# Fitting a minibinder to a polyketide cyclase

How do you grip a surface made largely of leucines, prolines and aromatic rings? Oily side chains offer plenty to bury but little sense of direction, while nearby backbone groups and arginines need precisely placed partners. That is the problem posed by this site on a polyketide cyclase from Pseudonocardia.

Target sequence: MPSSYRVHRVVDADPQTVWDLLTDAPAYPSWNPAVVSLGGRIAVGEKLAMVSVVAPDRTFTLTVDRLDAPRTMVWSGGLPLGLYRGVRTFTLAPLDGGRTDFTMAEVFGGPLAPLVGRFVPDMTDSFEQFGDAVAAAAVRG

Starting binder, 74 residues: SPAEERAEKGDSFQLDVALPILDELKRLDEAGRDGDPAVRRAKSLQRLLISALAEQYGFKDADEFKAFLRRRRQ

Modelled complex:
Amino acid sequence: MPSSYRVHRVVDADPQTVWDLLTDAPAYPSWNPAVVSLGGRIAVGEKLAMVSVVAPDRTFTLTVDRLDAPRTMVWSGGLPLGLYRGVRTFTLAPLDGGRTDFTMAEVFGGPLAPLVGRFVPDMTDSFEQFGDAVAAAAVRG
Amino acid sequence: SPAEERAEKGDSFQLDVALPILDELKRLDEAGRDGDPAVRRAKSLQRLLISALAEQYGFKDADEFKAFLRRRRQ
Repeated sequence: MPSSYRVHRVVDADPQTVWDLLTDAPAYPSWNPAVVSLGGRIAVGEKLAMVSVVAPDRTFTLTVDRLDAPRTMVWSGGLPLGLYRGVRTFTLAPLDGGRTDFTMAEVFGGPLAPLVGRFVPDMTDSFEQFGDAVAAAAVRG
Repeated sequence: SPAEERAEKGDSFQLDVALPILDELKRLDEAGRDGDPAVRRAKSLQRLLISALAEQYGFKDADEFKAFLRRRRQ
């Protein structure tokens, strides 16, 4: 398992439009095939319940660590005490022509990360799906 | 039990990986020698993981949580 994943897309919508898409948790299944469900409310300190396409029988509890609208959102999850921690960062940078430079990256750390990596699926393809879904969904609004 | 209900309704990722991680840390522990720093590190990580998860879900102690994990595996 890699220690990080990253996907990047140029999106034909402004950062606020992409932001509004990304922060509507219950709507994720309607536009994002990488996400089976996303429960909860995206607000700093709140917990989200994500079910990913790569592990549809598992629920991942994530905490919303940071919201700097419409530019940066950070979620984190894993095992307690920092024994294993994944940090997912969404970055929206404005581009000419009312477009957005969208990046989603996830970095894993902690003393148990090498061991946890043996028991979790590779997320490379689902990250690409996520990026494609954002690019497609943001222009439909 | 309330703790078991919290665990069953909560983050299934944490529970699904806890037992195989403990099994792997145990194998590393058994492969080492008494007094080996790697063995001490493996034991410490095992205790931290079990204690932290037991507390997070409200289990009485580490033994109760380990018993729950073994039942869940089945």

Every structure and outcome here comes from computational prediction, and no binding has been measured.

The binder's D11, S12 and F13 lie along target residues T59 to T61. Its helix 2 runs on past the target's L115 and F119, while helix 3 covers the target loop from L79 to L83. Substitutions always belong to the binder, and each mutant is built on and compared with the incumbent, the best design so far.

## The two helices and the leading loop

Q: True or false: E24→D + L25→H + L49→H + Q56→L weakens predicted binding.

A: True, it is predicted to weaken. The shorter D24 loses helix 2's salt bridge to target R118, and H25 gives up leucine's packing against target L112 and L115. H49 keeps its neighbours but brings a polar ring among leucines. Any of these could contribute.

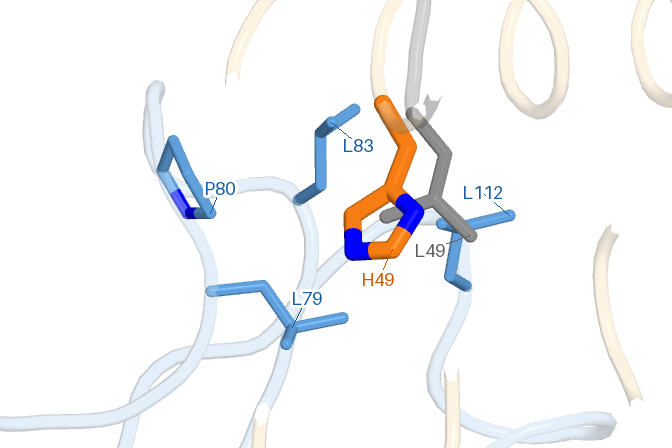
L49→H beside target L79, P80, L83 and L112, with the old side chain gray, the new one orange and target residues blue. Dashes in these pictures mark polar contacts in a single prediction; the discussion ignores those that don't recur across predictions.

Q: For predicted binding, is D11→E + E24→D + L48→R + Q56→L an upgrade or a downgrade?

A: A steep downgrade, with no reliable docking predicted. D11 had packed against target F60 and T61 and hydrogen-bonded to T61's backbone, while L48 lay against target L81 and L83. Lengthening one and charging the other are both plausible costs.

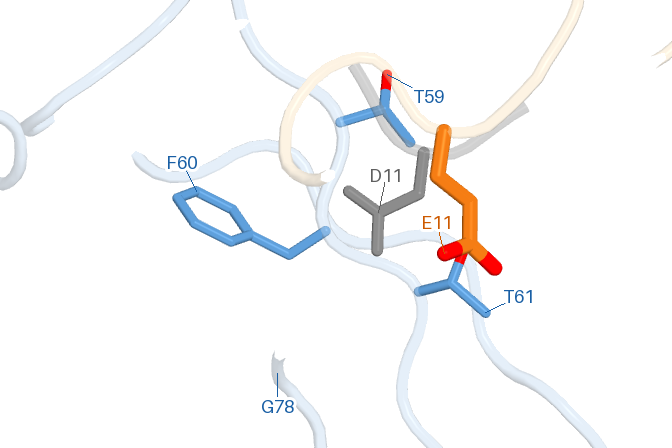
D11→E with target T59, F60, T61 and G78.

Q: Is D11→A + L49→A bad news for predicted binding?

A: Yes, very bad news: the model cannot place the binder confidently. Alanine cannot make D11's side-chain hydrogen bond, and it removes most of the bulk that L49 set against target L79, L83 and L112. This pair cannot tell us which matters.

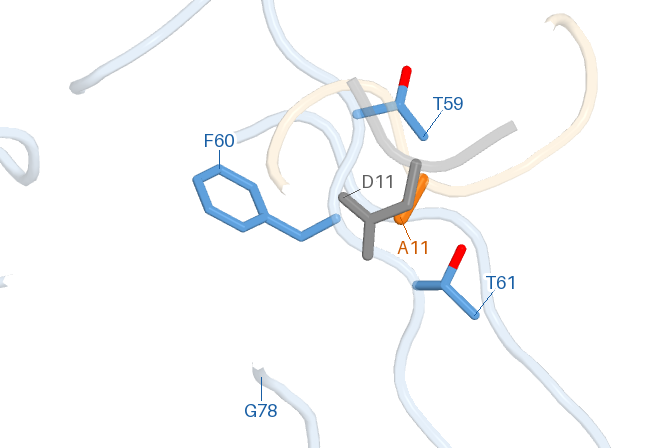
D11→A with target T59, F60, T61 and G78.

Q: Does D16→T + L53→V tend to improve or spoil modelled binding?

A: It spoils the prediction badly. T16 still touches target R58 but lacks the charge for a salt bridge. V53, on helix 3, still meets target P80. Both new residues branch close to the backbone, which helices generally dislike.

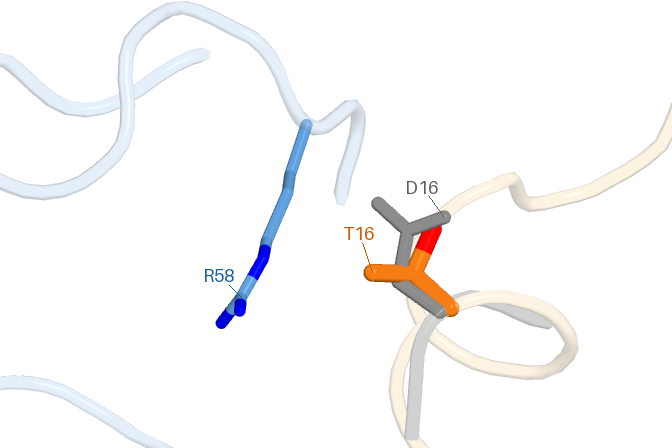
D16→T beside target R58.

## Nonpolar contacts and the edge of the site

Q: True or false: I21→A + L48→Y + L49→F + L53→F makes a weaker predicted binder.

A: True, far weaker in the model, with no trustworthy pose. I21 had touched target L112 and V116, and the three leucines covered the target's L79 loop. Three aromatic rings may be too bulky there.

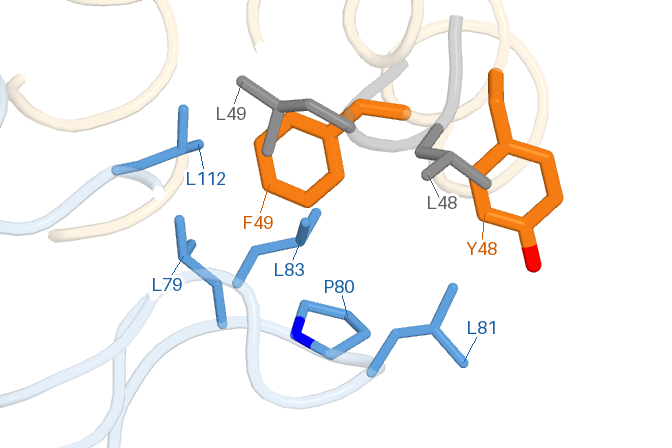
L49→F and L48→Y with target L79, P80, L81, L83 and L112.

Q: Is Q14→N + P20→I + E24→L + A52→M a predicted upgrade or downgrade?

A: A large downgrade, again without a dependable modelled complex. Shortening Q14 risks its hydrogen bond to the backbone of target G78, L24 cannot pair with target R118, and methionine needs room where A52 sat against target P80 and L81. The blame cannot be assigned.

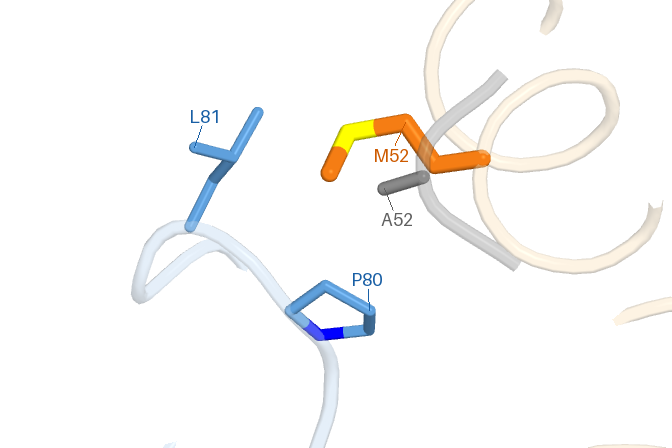
A52→M beside target P80 and L81.

Q: Is V17→A + R33→L bad news for modelled binding?

A: No, it is predicted good news, and this becomes the incumbent. V17 only grazed target L79 and F119, and A17 grazes just L79. Loop position 33 has no steady contact either way. F13 gains target L79 and L49 gains P80, although I21's packing and E24's salt bridge slip. Alanine may favor the helix or allow closer seating, but neither substitution is isolated.

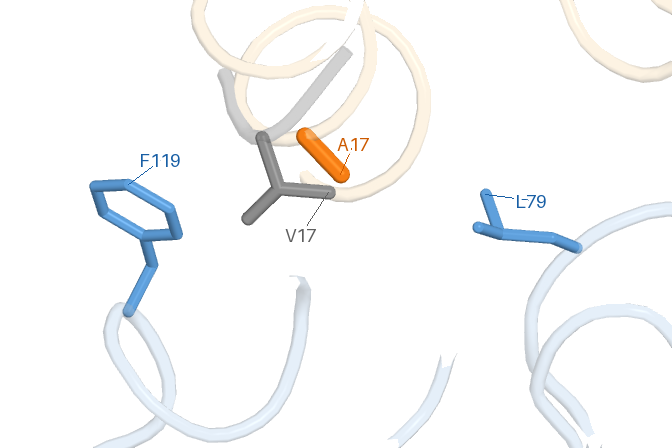
V17→A with target L79 and F119.

Q: Does D11→H alone improve or spoil predicted binding?

A: It spoils it in the model. Histidine trades aspartate's contacts with target F60 and T61 for a backbone hydrogen bond to T59, and S12 loses its own bonds to T59. Aspartate seems to keep this stretch aligned.

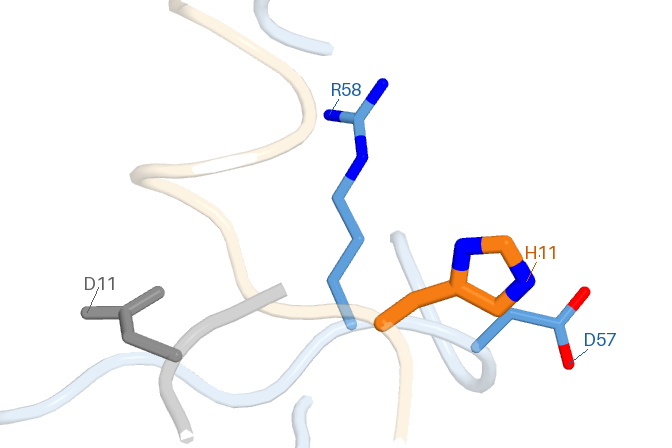
D11→H near target D57 and R58, with the old binder laid onto the new pose.

Q: True or false: P20→L weakens predicted binding.

A: False, predicted binding strengthens, and L20 joins the incumbent. Both residues pack against target F119, but leucine restores a backbone NH within helix 2, probably steadying it. A17 now packs on target L79 and E24 regains R118, while L48 loosens from target L81 and L83.

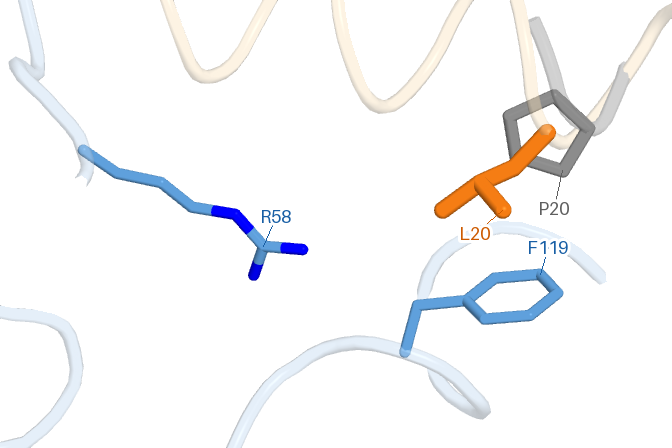
P20→L with target R58 and F119.

## The pocket around position 13

Q: Is F13→K an upgrade or a downgrade for predicted binding?

A: A severe downgrade, leaving no credible predicted pose. The phenyl ring sat among target F60, L79, Y84 and V116. Lysine removes that ring and offers a charge to a largely nonpolar pocket, which probably explains the loss.

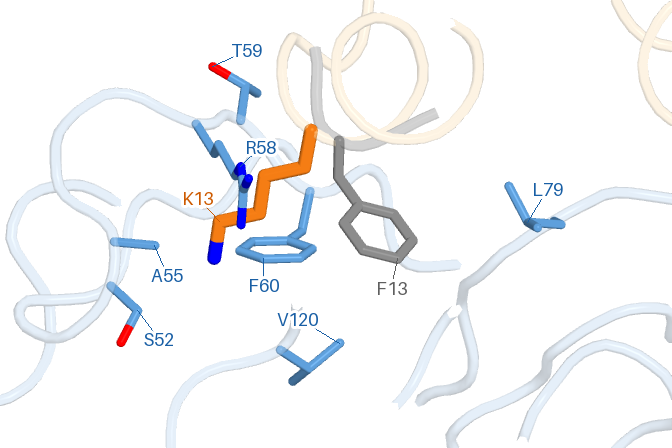
F13→K, laid onto the earlier design's pose, with target residues including F60, L79 and V120.

Q: Is F13→Y + L20→I + R41→M + L48→K bad news for predicted binding?

A: Yes, the prediction is much worse. Y13 keeps target F60 and Y84 but loses L79 and V116, while I20 holds F119. On helix 3, M41 drops a faint contact with target P111, and K48 brings charge beside target L81. The added polarity may be the cost.

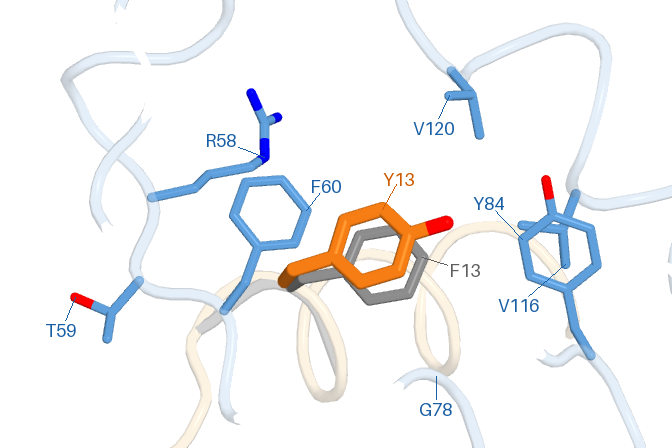
F13→Y with target residues including F60, Y84, V116 and V120.

Q: Does D11→N + F13→Y + E24→K + L49→K improve or spoil modelled binding?

A: It spoils it severely, and the predicted docking becomes uncertain. K24 puts like charge where glutamate paired with target R118, and K49 puts charge among target leucines. Both residues beside target F60 change too, so there are several suspects.

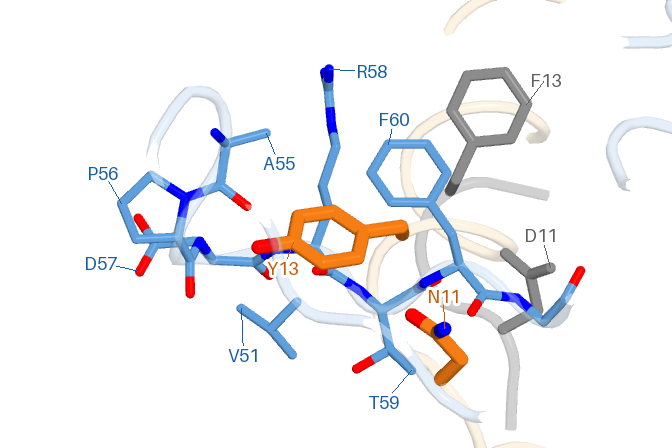
F13→Y and D11→N, laid onto the earlier design's pose, with target residues including T59, F60 and T61.

## Between the target's L79 loop and L115 helix

Q: True or false: A17→V + I21→L lowers predicted affinity.

A: True, it falls in the model. V17 adds target V116 and F119 to its L79 contact, L21 moves from target V116 to L112 and L115, and F13 loses L79. The extra contacts do not explain the decline, though it fits a preference for alanine at 17.

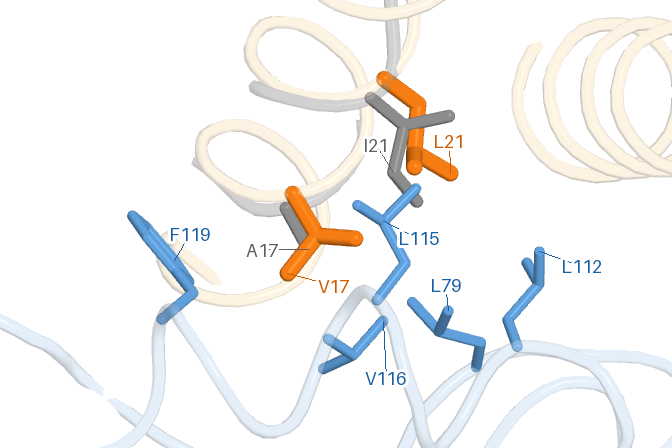
I21→L and A17→V with target L79, L112, L115, V116 and F119.

Q: Is L19→N + L20→I + Q46→M + L49→A a predicted upgrade or downgrade?

A: A predicted upgrade, and all four enter the incumbent. I20 reaches target L115 as well as F119, and M46 packs on L115 where glutamine made no steady contact. Position 19 stays off the interface. A49 gives up most of leucine's packing and E24's salt bridge goes, but L48 regains target L81 and L83, and L53 gains L79. The smaller residue may let helix 3 resettle, though the credit is shared. Its tolerance here also points toward D11→A in the earlier double alanine mutant, albeit on a different background.

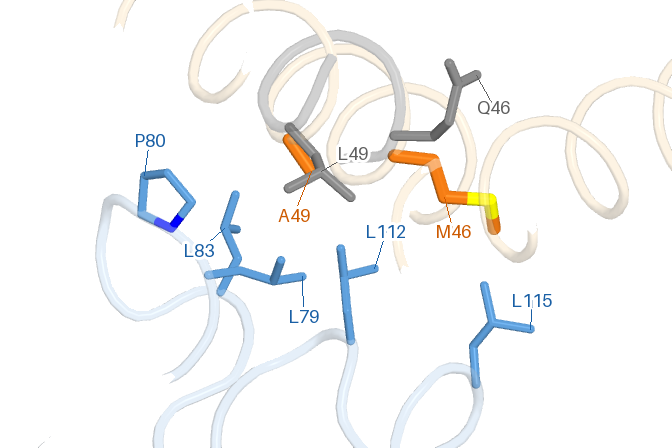
L49→A and Q46→M with target L79, P80, L83, L112 and L115.

Q: Is F13→Y + L45→E bad news for modelled binding?

A: Yes, predicted binding drops. Y13 swaps packing against target V116 for a hydrogen bond to its backbone, and Q14 and A17 lose target L79. E45 still touches target P111, but sets a charge against a nonpolar ring.

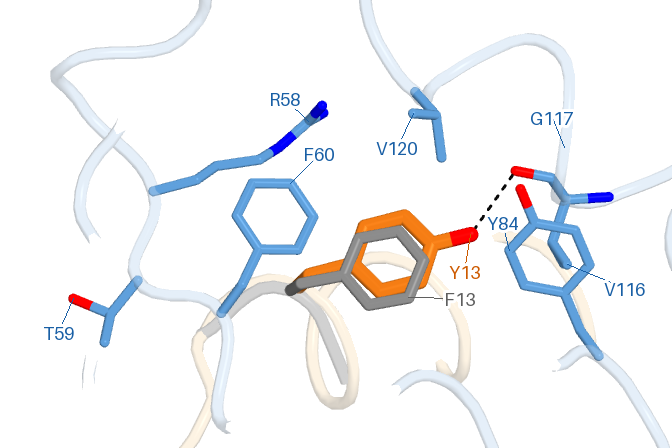
F13→Y with target residues including F60, Y84, V116 and V120.

Q: Does L53→Y improve or spoil predicted binding?

A: It spoils the prediction greatly. Leucine touched target L79 and P80, whereas tyrosine keeps only P80. Q14 also loses target L79 and L48 loses L83, suggesting that the larger ring disturbs the fit along this loop.

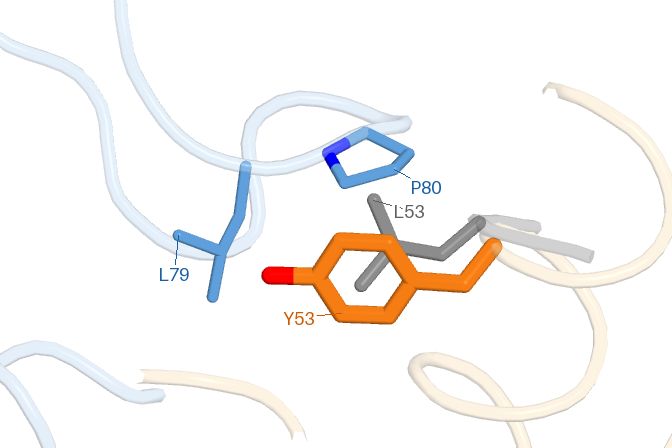
L53→Y beside target L79 and P80.

## The polar rim and helix 3

Q: True or false: F13→Y + D16→E weakens modelled binding.

A: True, it is predicted to weaken. E16 preserves the salt bridge to target R58. Y13 again hydrogen-bonds to target V116, but its backbone bond to T59 disappears. Tyrosine is a recurring suspect, though never tested alone.

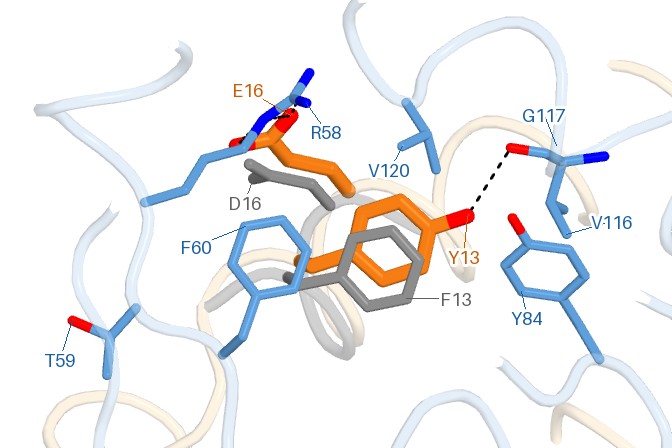
F13→Y and D16→E with target residues including R58, T59, F60 and V116.

Q: Is D16→N + E24→R + L45→S + L53→T a predicted upgrade or downgrade?

A: A predicted downgrade. Neutral N16 loses the salt bridge to target R58, while R24 still packs on L115. S45 shifts from target P111 to L112, and T53 only brushes L79 and P80. Lost charge pairing and thinner nonpolar cover may both count.

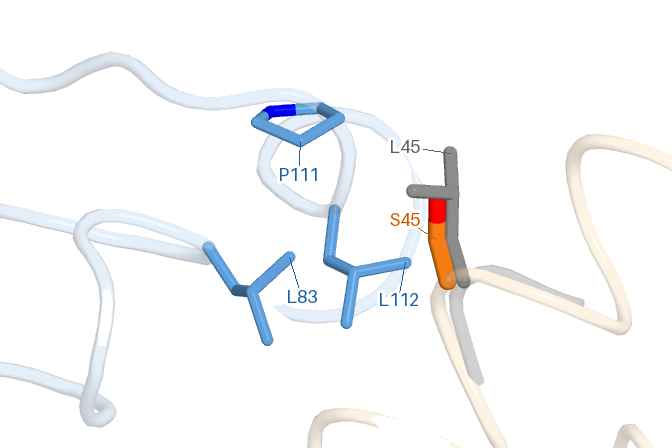
L45→S with target L83, P111 and L112.

Q: Is D11→E + I20→T + L45→Y + Q56→R bad news for predicted binding?

A: Yes, the prediction worsens sharply, and the contacts hardly explain why. E11 and T20 keep their partners, Y45 adds target L83 and L112, and R56 settles on P80, while A17 loses L79. Threonine's hydroxyl may sit poorly against target L115 and F119.

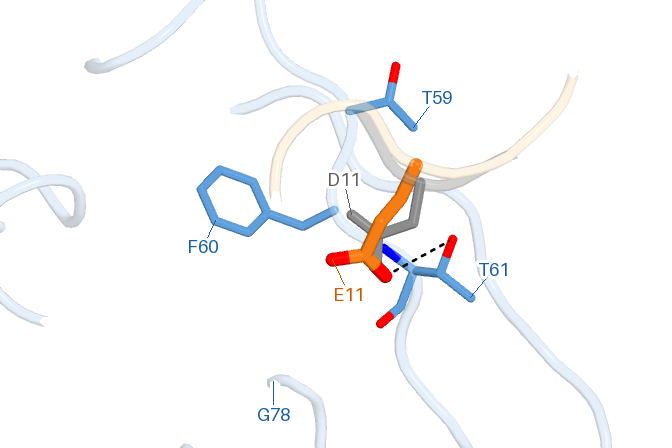
D11→E with target T59, F60, T61 and G78.

## What this target wants

The best design carries V17→A + L19→N + P20→I + R33→L + Q46→M + L49→A. Its interface is confidently modelled, and its predicted binding is far better than the starting binder's.

Final sequence: SPAEERAEKGDSFQLDAANIILDELKRLDEAGLDGDPAVRRAKSLMRLAISALAEQYGFKDADEFKAFLRRRRQ

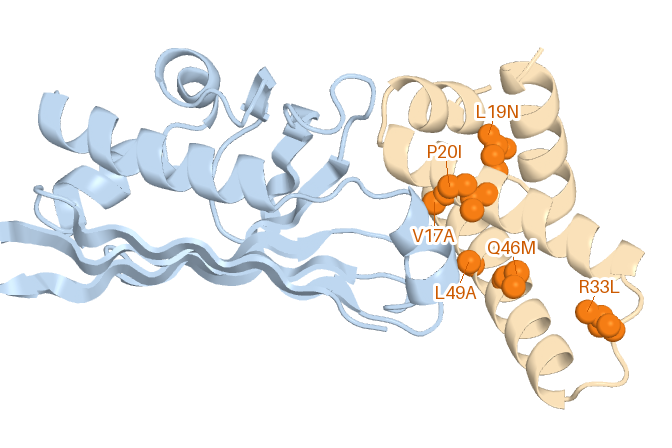
The whole final complex, with the target pale blue, the binder pale orange and side chains that differ from the start as orange spheres.

The predictions favor an anchor of D11, S12 and F13, with hydrogen bonds to target T59 and T61 and a plain phenyl ring among F60, Y84, V116 and V120. Beside it, the best design keeps Q14 bonded to target G78 and an acid at 16 paired with R58. The salt bridge to target R118 appears dispensable.

Elsewhere they favor well-fitted aliphatic side chains: leucine or isoleucine at 20 against target F119, and leucines at 45, 48 and 53 against P111 and the L79 loop. Methionine at 46 and alanines at 17 and 49 also suit the model, though each arrived with other substitutions.

The clearest things to avoid, each tested alone, are histidine at 11, lysine at 13, proline at 20 and tyrosine at 53. Combined mutants also caution against tyrosine at 13 and charges facing the target's leucines, and they show that extra contacts need not improve predicted binding.